# Recognising a mixed polar and hydrophobic site on ribosomal protein eL18

A surface that mixes exposed hydrophobic side chains with charges of both signs poses a chemical problem: a binder must cover the nonpolar parts without leaving buried polar groups unpaired. Large ribosomal subunit protein eL18 from Thermoprotei presents such a site, assembled from helices, loops and a strand.

Target sequence: MRRVVTTNETMIETLRLLRSKAREKPVWGRVAELLSRPARRRPQVNLSKINRYASDGDFIIVPGKVLGTGKLNKKVTVAAFTFSAKAAQQITSAGGRILTLRDAVNEVQDYTKVKVLV

The binder is a nanobody (VHH), with three recognition loops called CDR1, CDR2 and CDR3.

Starting sequence: DVQLQESGGGLVQAGGSLRLSCAASGSDDPLLVMGWWRQAPGKEREFVARILGGVRTTLADSVKGRFTISIDSAENTLALQMNRLKPEDTAVYYCFAESEYRYWGQGTQVTVSS

This is the structural model for those sequences.
């Protein structure tokens, strides 16, 4: 039998989950669409952009990578496909949390606080 | 490619402790998720613990309060501290790492006797 072990198991599992949840909350369908783009076209969002658009307590979704450039002084939850080490440290140091996109699907409680940044 | 090498397994009495370690090599890119899964004889592999971005930990309910996962930044190794071990914890413990790809170690046997 031909089996192709995809080179991106994480992407496949993430997209499957997001798409399964899109019927309940359309935002997850939007996130899946953005994440499914070719790698060179996926969102890359730095801390300065998060700091500019976020308010304390926001749930930020980046359907791509969070970069460590810039400064973050707001307490936010940030979910992304991947993070640089610097970004993860700065978000946590500001009192916030990092999540994978798969974790975020079960952790969002107030969808009015959700912001998708690209 | 990333290579993962586990160590620290062995035989221990119920109520005892072990510390597992996992060394990662072969990648210059940061690994987003590192963690541990285990597989008991005749059972499916099950999640034990993970650490995201070096800072956010998640543990399976069956090990909460007994196991702690951490990164030793000086040695760049993943650790699993296992306390108050039970015979049910007997399994092969696999280190895993995940970025865009998922990597597995070869496993280390933990045996907890009554």
């Amino acid at each position: 039998m031909r089996r192709v072990v995809t080179t991106n198991e994480t992407m496949i599992e993430t997209l499957r989950l997001l798409r399964s949840k899109a019927r309940e909350k359309p935002v997850w369908g939007r996130v899946a669409e953005l994440l499914s783009r070719p790698a060179r076209r996926r969102p890359q969002v730095n801390l300065s952009k998060i700091n500019r658009y976020a308010s304390d307590g926001d749930f930020i979704i980046v359907p791509g990578k969070v970069l460590g450039t810039g400064k973050l002084n707001k307490k936010v939850t940030v979910a992304a496909f991947t993070f640089s080490a610097k970004a993860a440290q700065q978000i946590t140091s500001a009192g916030g949390r990092i999540l994978t996109l798969r974790d975020a699907v079960n952790e969002v409680q107030d969808y009015t606080k959700v912001k998708v940044l690209v | 490619d990333v290579q993962l090498q586990e160590s620290g397994g062995g035989l221990v009495q119920a109520g005892g402790s072990l510390r597992l370690s996992c060394a990662a090599s072969g990648s210059d890119d940061p690994l987003l998720v590192m963690g541990w899964w285990r597989q008991a004889p005749g059972k499916e592999r099950e999640f034990v613990a993970r650490i995201l971005g070096g800072v956010r930990t998640t543990l399976a309910d069956s090990v909460k309060g007994r196991f702690t996962i951490s990164i030793d930044s000086a040695e760049n190794t993943l650790a699993l501290q296992m306390n108050r071990l039970k015979p049910e914890d007997t399994a092969v413990y696999y280190c895993f790492a995940e970025s865009e790809y998922r990597y597995w170690g070869q496993g280390t046997q933990v045996t907890v006797s009554s």

All structures and binding effects here are computed predictions, with none measured by experiment. Residues are numbered sequentially along each chain, not by an antibody scheme. Every swap is in the binder, and each trial is compared with the parent sequence, the best design up to that point.

## CDR3 and the target's N-terminal segment

Trial 1 combines G53→D with E100→N and is predicted to impair binding severely. In the parent sequence, G53 of CDR2 grazes target A88 and I98, while E100 of CDR3 forms a salt bridge with target R42. The variant cannot be placed reliably on the target, so its contacts are unknown. A carboxylate beside two nonpolar side chains is a plausible liability, but either swap could be responsible.

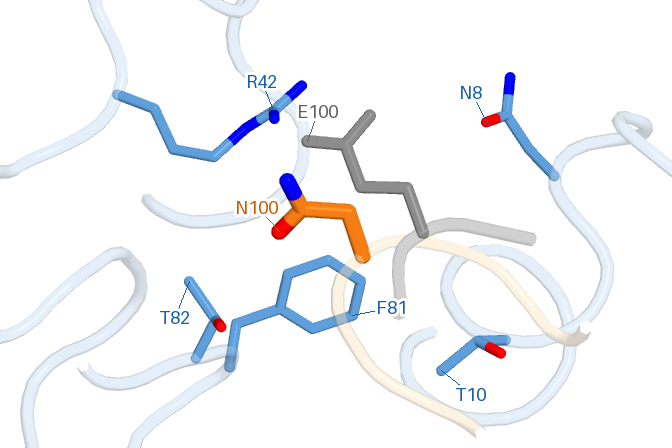
E100→N is shown with target N8, T10, R42, F81 and T82, with the old side chain gray, the new one orange and target residues blue. Each close-up shows one of several predicted models, with close polar atoms joined by dashes; the text follows the consensus of the predictions, so the two can differ.

Trial 2, pairing G53→D with Y101→R, ranks far lower than the parent sequence. Binder Y101 originally rests against target T7, and the variant again has no dependable bound arrangement. The recurrence of G53→D adds to the suspicion against aspartate here, although arginine at position 101 may carry its own cost.

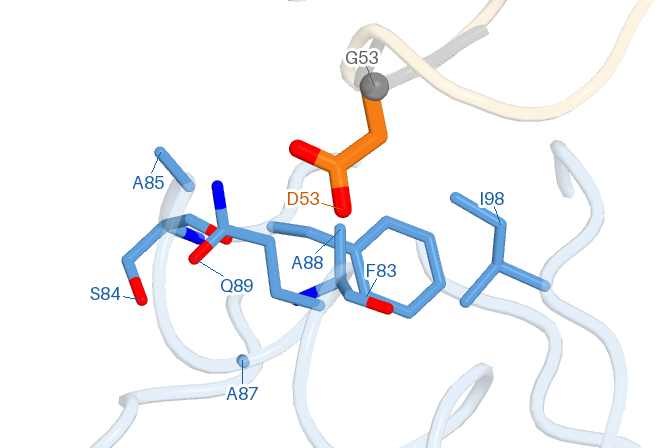
G53→D is shown near target F83, A88, Q89 and I98, with the variant laid onto the parent's pose.

Trial 3 makes the single swap Y101→D, which is expected to enhance affinity. The ring's packing against target T7 gives way to light contact with target T7, N8, E9 and T10, and elsewhere binder V55 gains contact with target Q89. Such light contacts do not explain the gain by themselves. However, a target helix begins at E9, and aspartate often suits the exposed backbone NH groups at the start of a helix. D101 is carried forward.

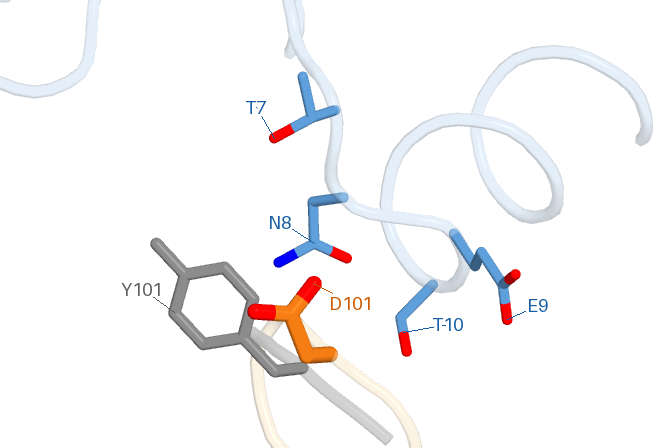
Y101→D is shown beside target T7, N8, E9 and T10.

With D101→S and R102→I in trial 4, the modelled interface deteriorates. Serine, like the aspartate before it, only brushes the target's N-terminal segment. Binder R102 forms a salt bridge with target E13, despite lying near the target's own R102; isoleucine instead leans on target E9. Relief of the repulsion apparently fails to offset losing the salt bridge, the aspartate or both.

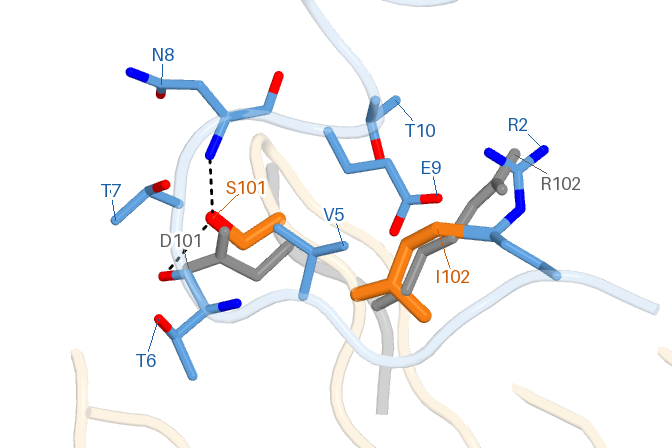
D101→S and R102→I are shown with target R2 and the stretch from V5 to T10.

## The hydrophobic strand and the neighbouring loop contacts

Trial 5 introduces V33→A and L52→F, and the variant is much less likely to bind, by the model. In the parent sequence, L52 lies across the target strand at I98, L99 and T100, while V33 of CDR1 just reaches target T100. No trustworthy complex emerges for the variant. A rigid aromatic ring may fit the strand less well than leucine, though shrinking position 33 could also matter.

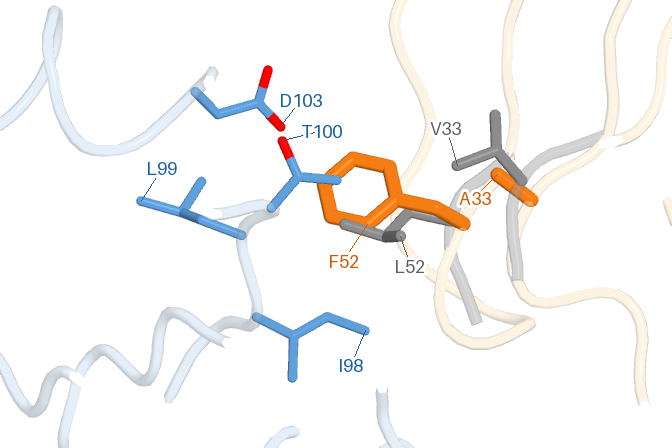
L52→F and V33→A are shown with target I98, L99, T100 and D103, with the variant superimposed on the parent's pose.

In trial 6, V55→Y and S99→H are expected to reduce affinity. Binder V55 nestles against target A88, Q89 and I98; tyrosine instead contacts target T92 and I98 and hydrogen-bonds to the latter's backbone. At binder position 99, a backbone hydrogen bond to target T10 is replaced by a histidine bond to target T82.

Binder P30 gains contact with target A85, but binder L32, L52 and R56 lose packing against target T82, T100 and I98, respectively. The new hydrogen bonds seem to come at the expense of the surrounding fit.

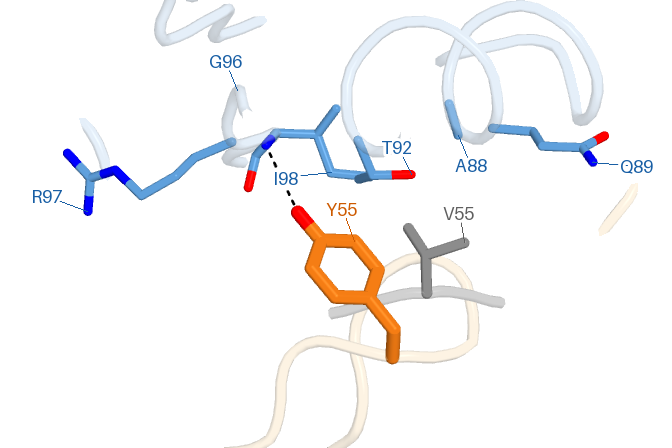
V55→Y is shown among target A88, Q89, T92, G96, R97 and I98.

Trial 7 joins V55→L to E100→Q and ranks far lower. Beforehand, V55 sits against target A88, Q89 and I98. Binder E100 bonds through its backbone to target T10, pairs with target R42 and lies against target F81. Both swaps look conservative, yet the variant's position on the target is too uncertain for contacts to explain the loss.

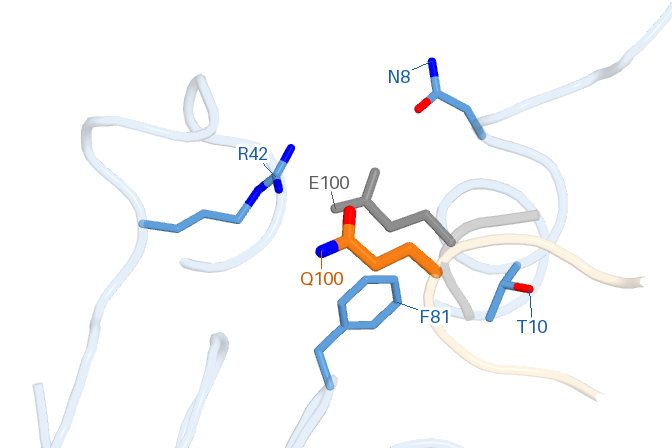
E100→Q is shown with target N8, T10, R42 and F81.

G53→I and E100→Q, the swaps of trial 8, are predicted to impair binding. Glutamine keeps a backbone hydrogen bond to target T10 and the packing with target F81, but loses the backbone-to-backbone bond with T10 and the salt bridge to target R42. Isoleucine makes only glancing contact with target I98.

The whole binder shifts: its P30 meets target F83 and A88, its L32 moves from target T82 to I98, and its L52 leaves target I98 and T100. Bulk at position 53 may force this displacement, although the pairing leaves that unproven.

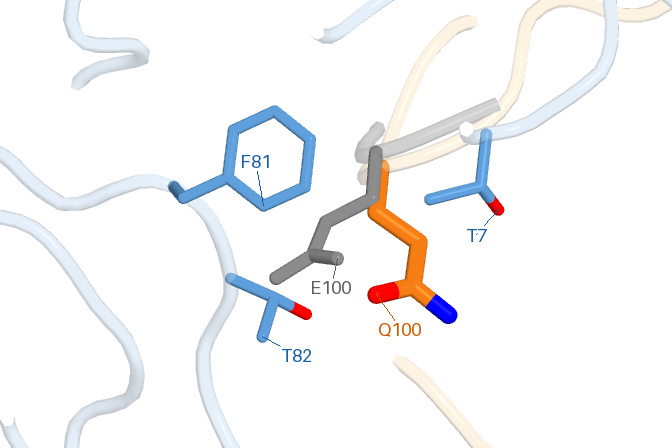
E100→Q is shown near target T7, F81 and T82, with the old binder laid onto the new pose.

Trial 9 brings together L52→I and E98→G, and expected affinity falls sharply. In the parent sequence, L52 covers the target strand, while E98 touches target T10 and forms a salt bridge with target R102. The model finds no convincing placement for the variant. Glycine cannot supply that charge pair, and isoleucine branches closer to the backbone than leucine, so each swap offers a possible cause.

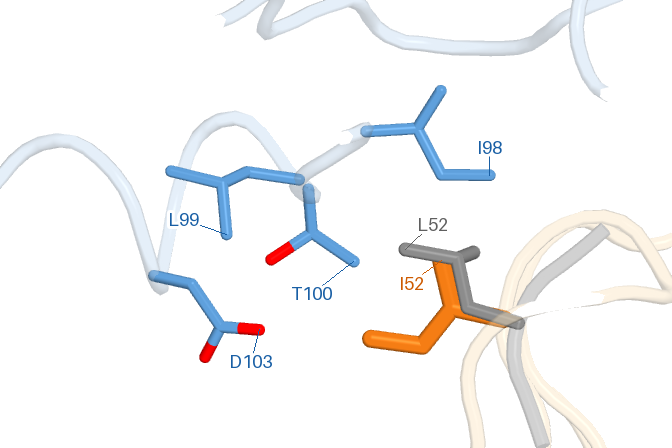
L52→I is shown beside target I98, L99, T100 and D103.

## CDR2 between target D103 and the A88 helix

Trial 10 tests R50→Y alone, which is predicted to impair binding greatly. Binder R50 forms a salt bridge with target D103, and the variant has no reliable binding geometry. Here the loss belongs to one swap. The likely reason is that tyrosine lacks both the positive charge and the flexible reach that let arginine pair with the carboxylate.

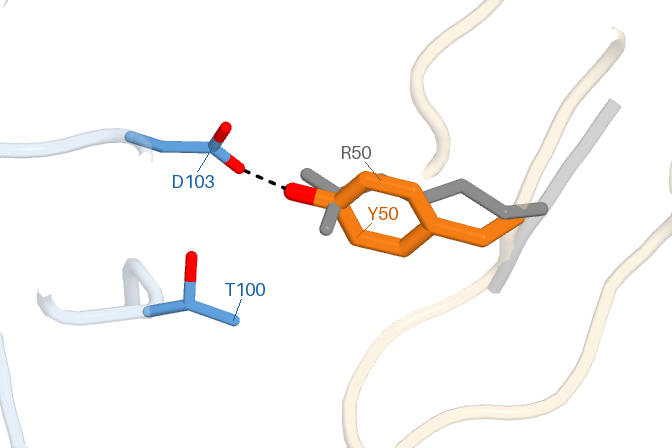
R50→Y is shown with target T100 and D103.

Trial 11 combines V33→I with G53→A, and the design is more likely to bind, by the model. Isoleucine keeps the light contact with target T100 and extends to target R102. Alanine stays near target A88 and I98 and also brushes target F83. Each swap adds a single carbon, perhaps filling a little space without crowding the interface, but the contacts are faint and neither swap can be credited alone. Both enter the parent sequence.

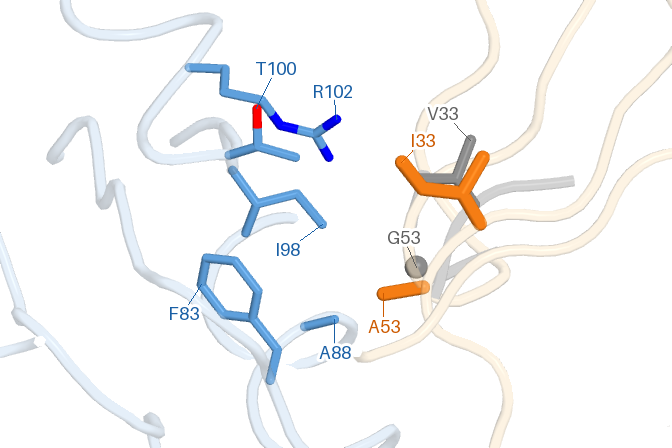
G53→A and V33→I are shown with target F83, A88, I98, T100 and R102.

In trial 12, with R50→Y and R56→N, the modelled interface deteriorates markedly. Tyrosine offers target D103 a hydrogen bond in place of the salt bridge. Asparagine keeps R56's packing against target I98, adds a bond to that residue's backbone and removes a positive charge near target R97. Elsewhere, binder V55 loses target A88, and binder E100 loses a backbone bond to target E9. Since the local changes at position 56 look favorable and R50→Y is damaging alone, the tyrosine is the likelier cause.

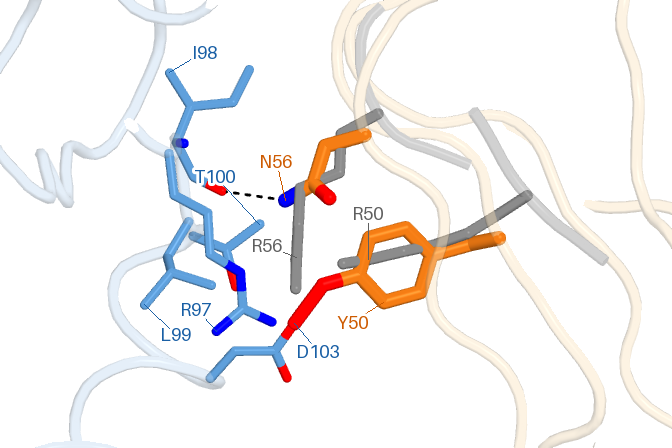
R56→N and R50→Y are shown along target R97, I98, L99, T100 and D103.

The single swap of trial 13, V55→M, ranks lower. Methionine retains contact with target A88 and Q89 but trades target I98 for T92, and binder E100 again loses its backbone bond to target E9. Together with the tyrosine and leucine variants, this suggests that compact valine fits beside this helix better than longer side chains do.

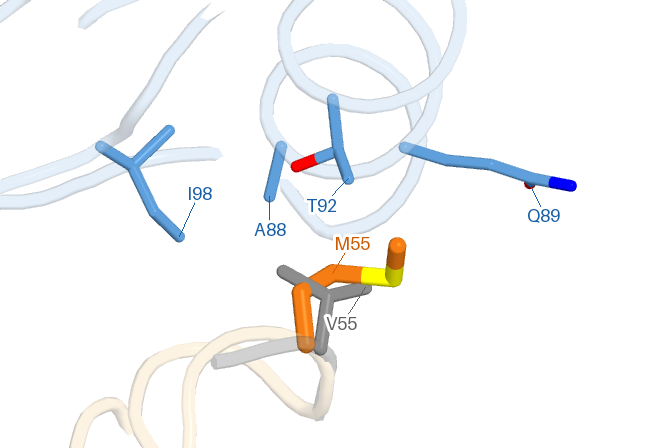
V55→M is shown against target A88, Q89, T92 and I98.

## Backbone contacts at the strand edge and helix start

Trial 14 pairs R56→Q with E100→L and is predicted to improve binding. Glutamine preserves packing with target I98, adds a hydrogen bond to its backbone and removes the like charge beside target R97. Leucine gives up the salt bridge to target R42 while keeping the backbone bonds to target E9 and T10 and the contact with target F81. Binder V55 loses its packing with target I98.

The R42 salt bridge is therefore dispensable in this setting. Leucine may suit the aromatic face of target F81 better than the amides tried earlier, but the gain could equally come from position 56. Both swaps are kept.

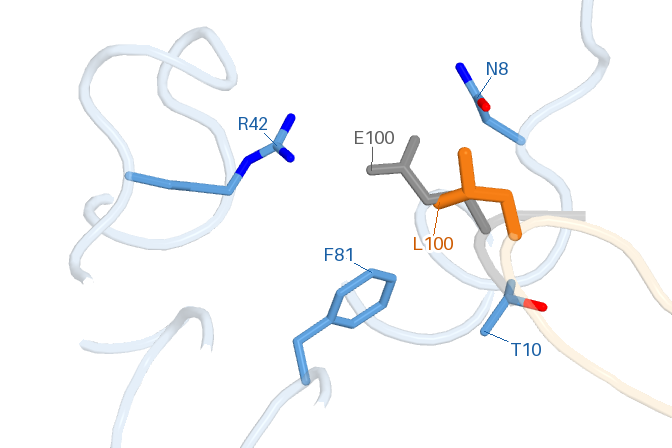
E100→L is shown with target N8, T10, R42 and F81.

Trial 15 makes R50→H and D101→V, which are expected to reduce affinity. The salt bridge to target D103 disappears, and histidine finds no persistent partner. In the current parent sequence, D101 hydrogen-bonds to target T7 and the backbone of target N8 and E9, and it rests against E9 despite their like charges. Valine merely skims target E9 and T10. Polar anchors are lost at both positions, and either loss may account for the decline.

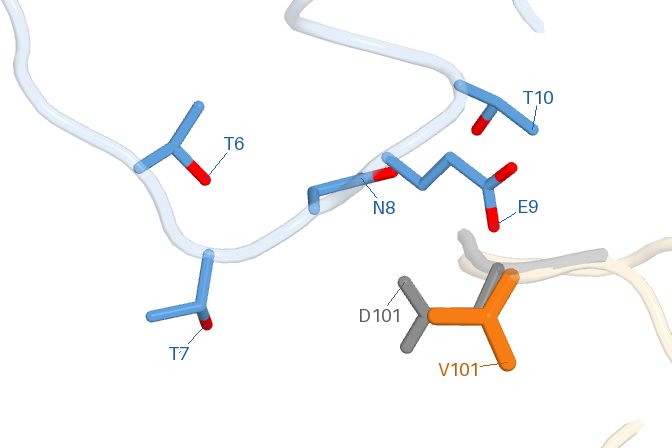
D101→V is shown beside target T6, T7, N8, E9 and T10.

With L52→I and D101→R, trial 16 ranks far lower. Leucine contacts target I98 and L99, whereas isoleucine reaches only I98. Arginine loses the aspartate's hydrogen bonds and sits loosely near target T7 and E9, forming no salt bridge despite the neighbouring acid. The two effects cannot be separated, but the result is consistent with a helix start that prefers a small hydrogen-bond acceptor.

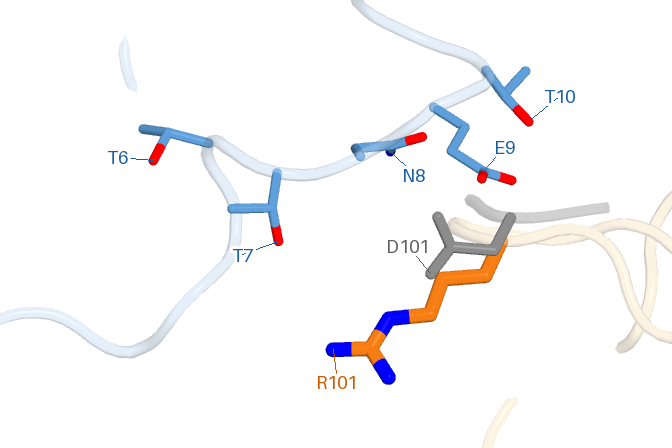
D101→R is shown with the target segment from T6 to T10.

## The interface as a whole

The best design is that of trial 14, which carries V33→I, G53→A, R56→Q, E100→L and Y101→D. It ranks far higher than the starting design, and its interface is predicted with confidence.

Final sequence: DVQLQESGGGLVQAGGSLRLSCAASGSDDPLLIMGWWRQAPGKEREFVARILAGVQTTLADSVKGRFTISIDSAENTLALQMNRLKPEDTAVYYCFAESLDRYWGQGTQVTVSS

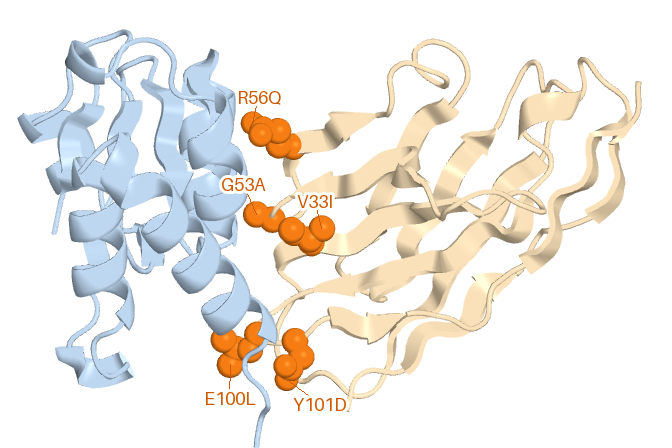
The whole final complex is shown with the target pale blue, the binder pale orange and the side chains that differ from the start as orange spheres.

The predictions favor a binder that holds the target's strand region with CDR2 and the start of its N-terminal helix with CDR3. In CDR2, they favor arginine at 50 to pair with target D103, leucine at 52 over target I98 and L99, and compact valine at 55 against target A88 and Q89. Small alanine at 53 and a neutral glutamine at 56, bonded to the target I98 backbone, complete this face. From CDR1, L32 contacts target T82 and I33 lies near target T100.

In CDR3, the clearest predicted preference is for aspartate at 101, accepting hydrogen bonds from target T7 and the adjacent backbone. Position 100 contributes backbone bonds to target E9 and T10 and accommodates leucine against target F81. Binder S99 adds a backbone bond to target T10, while binder E98 and R102 keep salt bridges to target R102 and E13, respectively.

Single swaps argue against tyrosine at binder position 50 and methionine at 55. Paired swaps, with less certainty, argue against charge or bulk at 53, reshaping the leucine at 52, amides at 100, and removing or reversing the charges at 98, 101 and 102. Overall, the predictions favor modestly sized side chains that preserve the surrounding packing and satisfy the target's exposed backbone.